Redesigning a minibinder for a CdiI immunity protein

The target was a CdiI immunity protein domain-containing protein from Nocardioidaceae.

Target sequence: MQTLEALGQLFGAYFHQDWDLDNSDEWEVLESFMRTEPRRARMLPDEIDSVLSTIDTEEQLKSLVIDQLGAYYLADVDGGTYRAWLQEIADRVRAATAG

Starting binder, a 79-residue minibinder: SEEELEKESFVERQILRLHKRFGIEINEETREFFSEVLRKLYEKYKDDPEFHRNIEYILKDFRDLWRAGRRGEIEEIAN

All structures and binding effects described here came from computation rather than measurement.

When the first mutant, R21N with E32R, was modeled, the complex was stabilized. In the binder's first helix, R21 had packed against target Y73 and hydrogen-bonded to it and to the L74 backbone. The shorter N21 bonded to target D20 instead. Binder F22 left target V77, while binder R17 gained contacts with target Q17, D18 and L21. Position 32, in the second helix, had no lasting contact either way. The tighter fit around R17 may have helped, though neither substitution was tested alone. This mutant became the current lead.

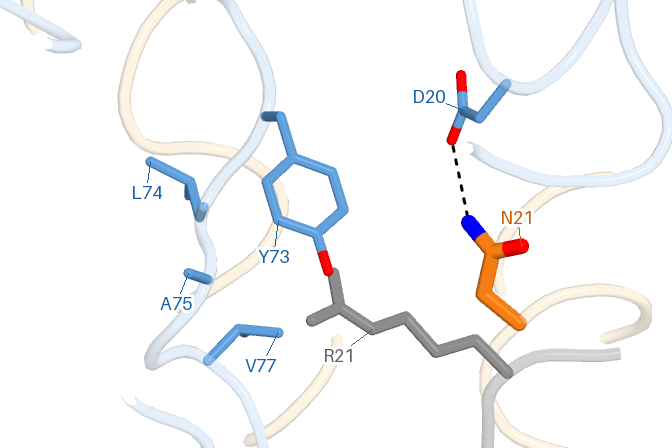
R21N beside target D20, Y73, L74 and V77, with the old side chain gray, the new one orange and target residues blue. Only one of the repeated predictions is pictured each time, with dashes for its possible hydrogen bonds; only those that persist from model to model count as bonds in the text.

The R53Q mutant was predicted to bind far less strongly than the current lead. In the binder's third helix, R53 had only grazed target I66, Y72 and L74, and glutamine brushed those along with D67 and A71. Such faint contacts did not explain the drop.

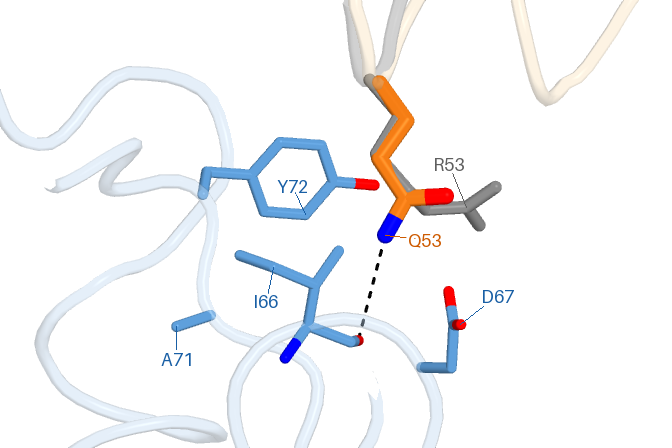
R53Q with target I66, D67, A71 and Y72.

Given R13M, H52L and Y57E together, the model expected greatly diminished binding. Binder R13 had formed a salt bridge with target D18 and rested on L21, while H52 had hardly reached the target. Binder Y57 had hydrogen-bonded to target K62 and D76 and lain against L74, D76 and V77. The mutant could not be placed reliably. Losing the arginine's charge or the tyrosine's ring could each have been responsible.

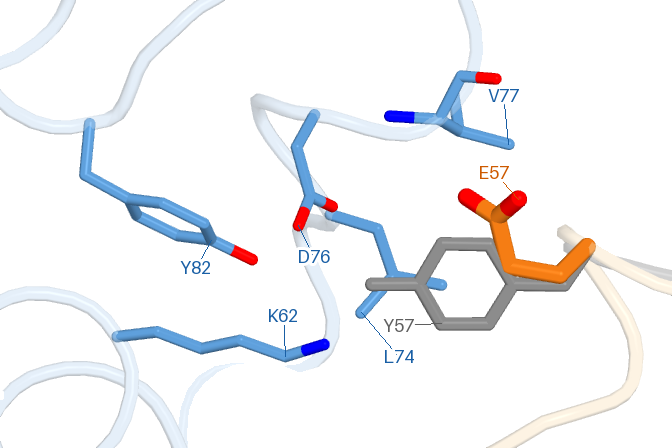
Y57E laid onto the earlier design's pose, with target K62, L74, D76 and V77.

After R17W, the binder showed a large loss in predicted affinity. Binder R17 had bridged target D18 and D20, bonded to the Q17 backbone and packed against D20 and L21. With tryptophan, no dependable binding arrangement emerged. A bulky neutral ring was probably a poor replacement for a flexible positive side chain beside these aspartates.

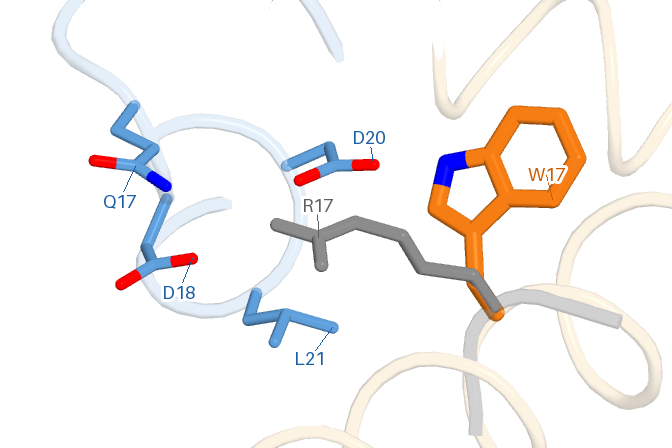
R17W laid onto the earlier design's pose, with target Q17, D18, D20 and L21.

The combination of L16D, Y57T and R63K fell far short of the current lead in the predictions, and its position on the target was uncertain. Binder L16 had lightly touched target L21, and R63 had paired with target D78. Lysine kept that positive charge, but aspartate brought a negative one near an acidic stretch, and threonine lacked the reach of Y57. The effects could not be separated.

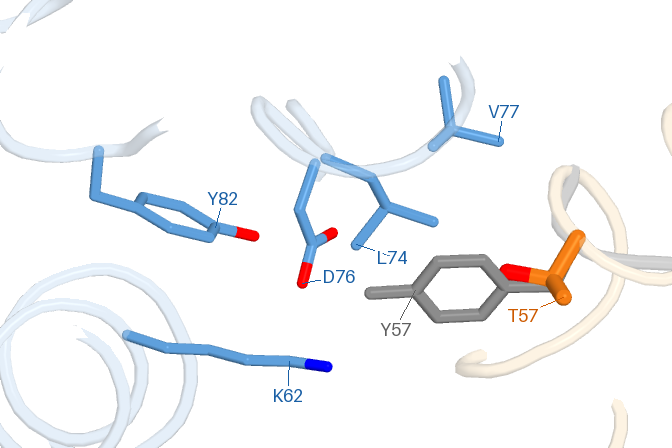
Y57T laid onto the earlier design's pose, with target K62, L74, D76 and V77.

Y57F alone was predicted to make a much looser binder. Phenylalanine still lay against target L74, D76 and V77, but without the hydroxyl it lost the hydrogen bonds to K62 and D76. Binder E56 also moved away from target D20, which should have eased repulsion. The hydroxyl therefore seemed to matter a great deal, beyond anything the ring supplied.

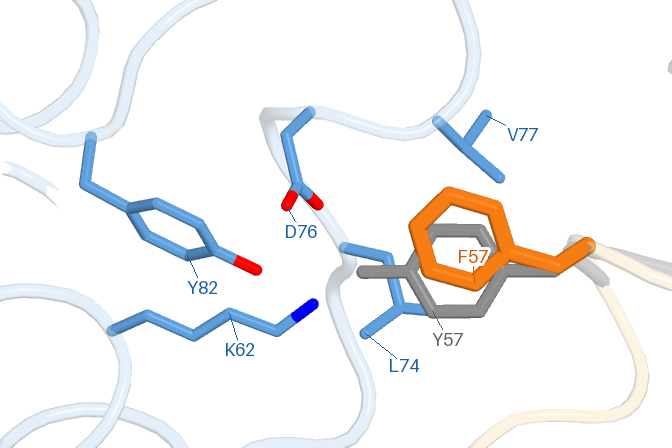
Y57F with target K62, L74, D76 and V77.

When K20Q, K60Y and R63D were modeled together, the complex was strongly destabilized. Binder K20 had hydrogen-bonded to the backbone of target D20, N23 and S24, K60 had leaned on target V77, and R63 had paired with target D78. No trustworthy pose remained. Stripping positive charges and presenting an aspartate to D78 plausibly hurt, but no single substitution could be blamed.

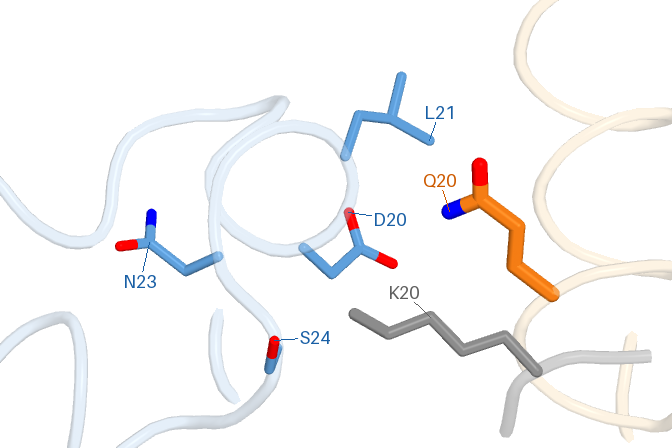
K20Q with target D20, L21, N23 and S24.

The R13A mutant was expected to bind far more weakly than the current lead. Alanine had neither the charge for a salt bridge to target D18 nor the length to cover L21 as arginine had, and the model found no convincing placement. As a lone substitution, it suggested that R13 was an anchor.

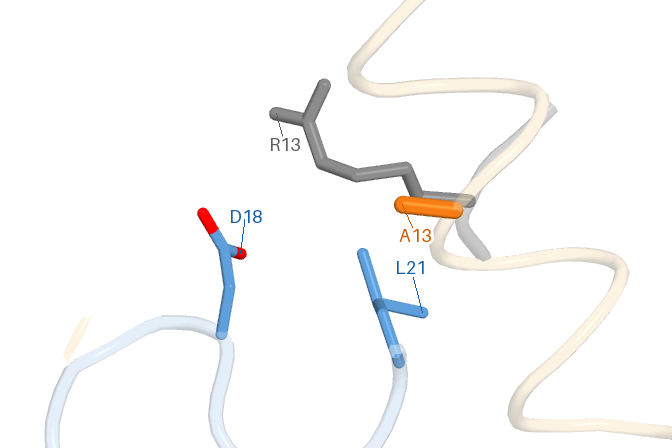
R13A with target D18 and L21.

Given E56Q, the model expected improved binding. In the binder's third helix, E56 had touched target V77 while sitting close to the like-charged D20. Glutamine, similar in size but neutral, hydrogen-bonded to D20 instead. Turning a repulsion into a favorable contact probably explained the gain, and E56Q joined the current lead.

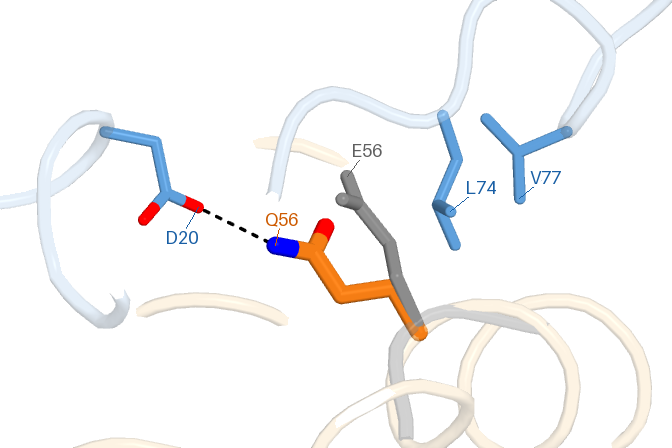
E56Q with target D20, L74 and V77.

After T30S and R53V, predicted affinity fell below that of the current lead. Binder position 30, in the second helix, stayed clear of the target. R53 had by now settled against target I66, whereas valine met L74. Binder H52 picked up target Y72, and Q56 traded its bond to target D20 for contacts with L74 and the Y72 backbone. These mixed changes offered no clear cause.

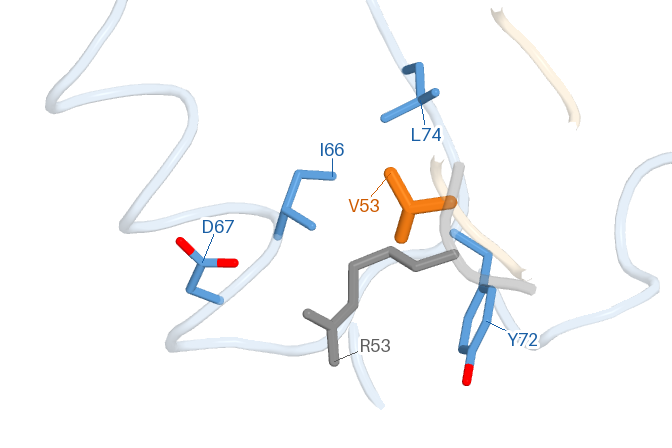
R53V with target I66, D67, Y72 and L74.

The set R13I, L16Y and Y57F performed far worse than the current lead in the model, and the binder shifted on the target. Binder I13 and Y16 both touched target L21, but the salt bridge to D18 was gone. F57 sat on target I66 and L74 without the tyrosine's hydrogen bonds. Binder F22 and K60 reached target L74, while R17 left L21 and Q56 left D20. New nonpolar contacts apparently could not replace the polar anchors.

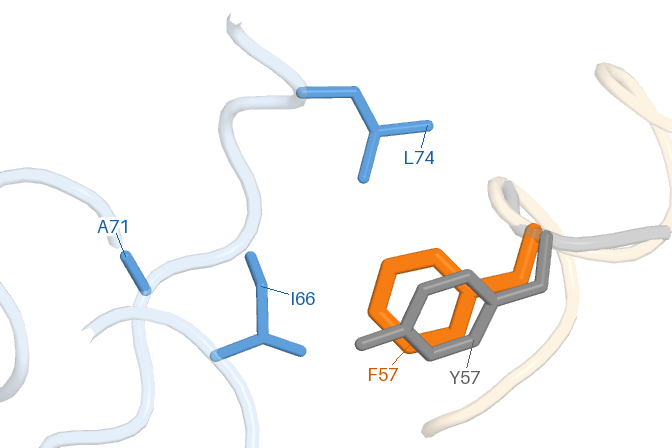
Y57F with target I66, A71 and L74, the old binder laid onto the new pose.

S35A, R53V and K60Y together likely made a tighter binder, according to the prediction. Binder position 35, in the second helix, had no stable target contact. V53 kept arginine's contact with target I66, and Y60 covered both target L74 and V77, where lysine had reached only V77. Binder K20 gained target L21, and H52 and Q56 gained Y72, although Q56 lost its bond to D20.

Broader coverage of this hydrophobic patch may have helped, but no substitution was isolated. R53V and K60Y had each appeared in a poorer mutant, a reminder that a combination says little about its parts. All three substitutions entered the current lead.

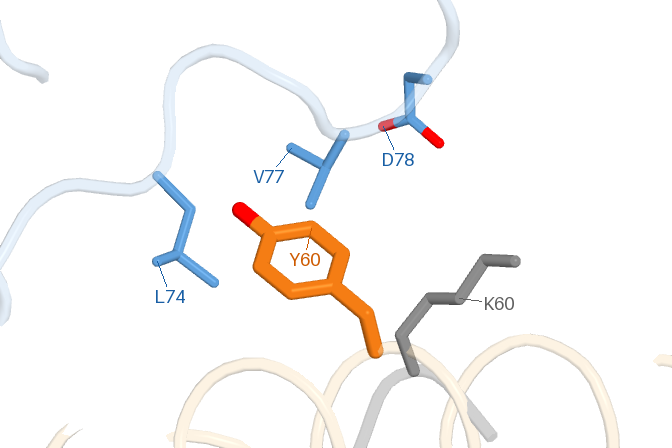
K60Y with target L74, V77 and D78.

When R13K and R63Y were modeled, the complex became much less stable. Binder K13 preserved the salt bridge to target D18 and the contact with L21, but Y63 lost arginine's pairing with D78 and found nothing in its place. Packing of binder V53, Q56 and Y57 against target I66, Y72 and K62, respectively, also disappeared. That pointed toward position 63, without clearing the lysine.

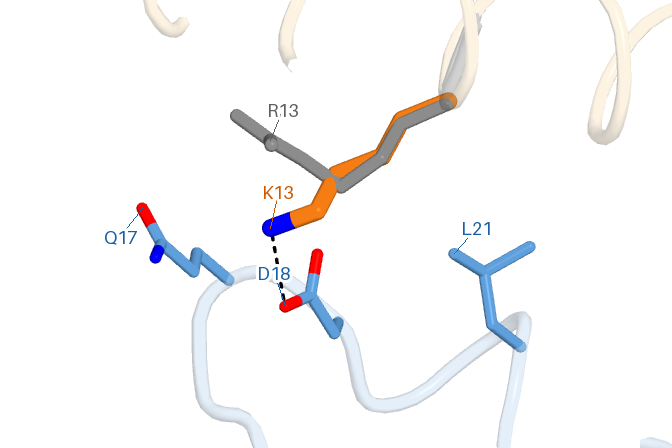
R13K with target Q17, D18 and L21.

The R13E and R17N mutant was computed to bind far less strongly than the current lead, with no well-defined pose. The binder's arginines had engaged target D18 and D20 and packed on L21. Glutamate reversed one charge and asparagine removed the other, presumably leaving this acidic loop and helix segment facing repulsion instead of attraction.

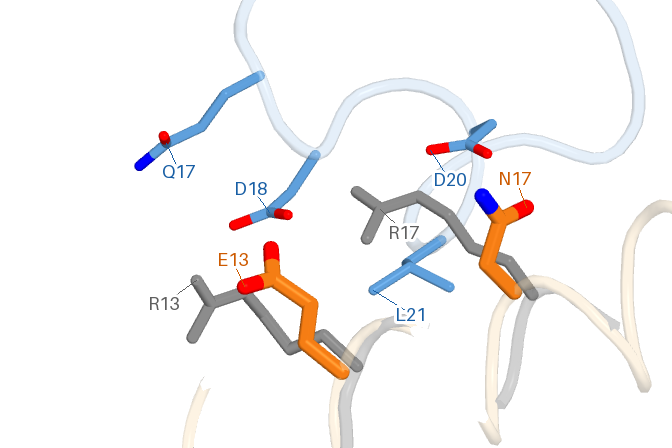
R13E and R17N laid onto the earlier design's pose, with target Q17, D18, D20 and L21.

Given Y60V, the model expected diminished binding. Valine held on to target V77 but no longer reached L74, and binder V53 slipped off target I66. This single substitution suggested that a side chain broad enough to span L74 and V77 was more useful than a small hydrophobic one.

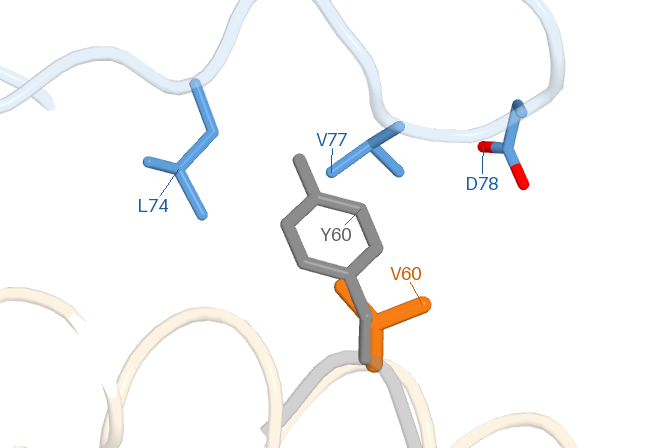
Y60V with target L74, V77 and D78.

After N21I and Y57E, predicted affinity dropped sharply. Binder I21 could not make asparagine's hydrogen bond to target D20. E57 formed a salt bridge with target K62 and still touched L74, but gave up D76 and V77. Binder Q56 gained a bond to the target Y72 backbone, while K20, H52 and V53 lost packing. The new salt bridge seemingly could not offset these losses, though the two substitutions were not separated here.

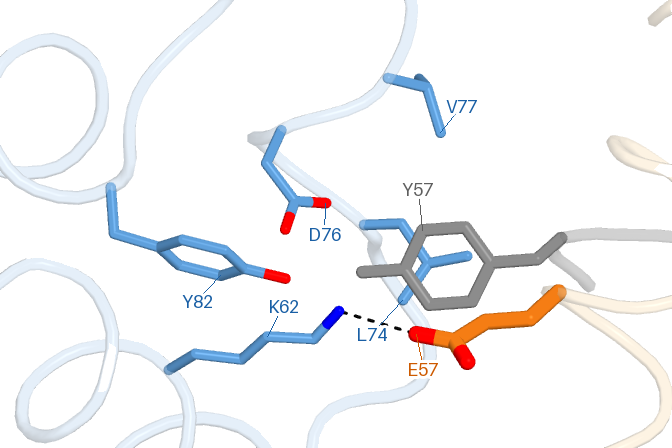
Y57E with target K62, L74, D76 and V77.

The best design overall carried R21N, E32R, S35A, R53V, E56Q and K60Y. It was predicted to bind far better than the start, with a confidently modeled interface.

Final binder: SEEELEKESFVERQILRLHKNFGIEINEETRRFFAEVLRKLYEKYKDDPEFHVNIQYILYDFRDLWRAGRRGEIEEIAN

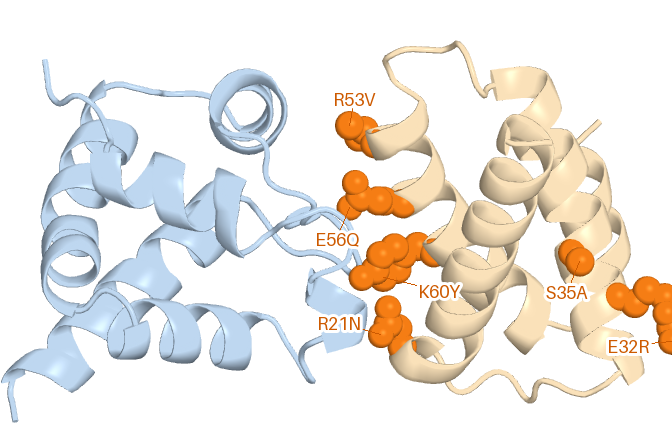
The whole final complex, with the target pale blue, the binder pale orange and side chains that differ from the start as orange spheres.

The predictions favored a binder that met the target's acidic D18 and D20 with long, positive side chains. Arginines at binder positions 13 and 17 did this while also covering target L21, supported by hydrogen bonds from binder K20 and N21. Alanine at 13 and tryptophan at 17 were each very costly.

On the binder's third helix, the model favored tyrosine at 57, with its hydroxyl bonded to target K62 and D76 and its ring against L74 and V77. It preferred tyrosine to valine at 60, and neutral glutamine to glutamate at 56. Binder H52 and V53 lay against target Y72 and I66, though their individual value was unresolved, and glutamine at 53 fared poorly. R63 paired with target D78, and every mutant replacing it did much worse, always alongside other substitutions.

The changes to avoid, on these predictions, were placing acidic side chains near the target's aspartates, removing the Y57 hydroxyl, and trading salt bridges for hydrophobic contact alone.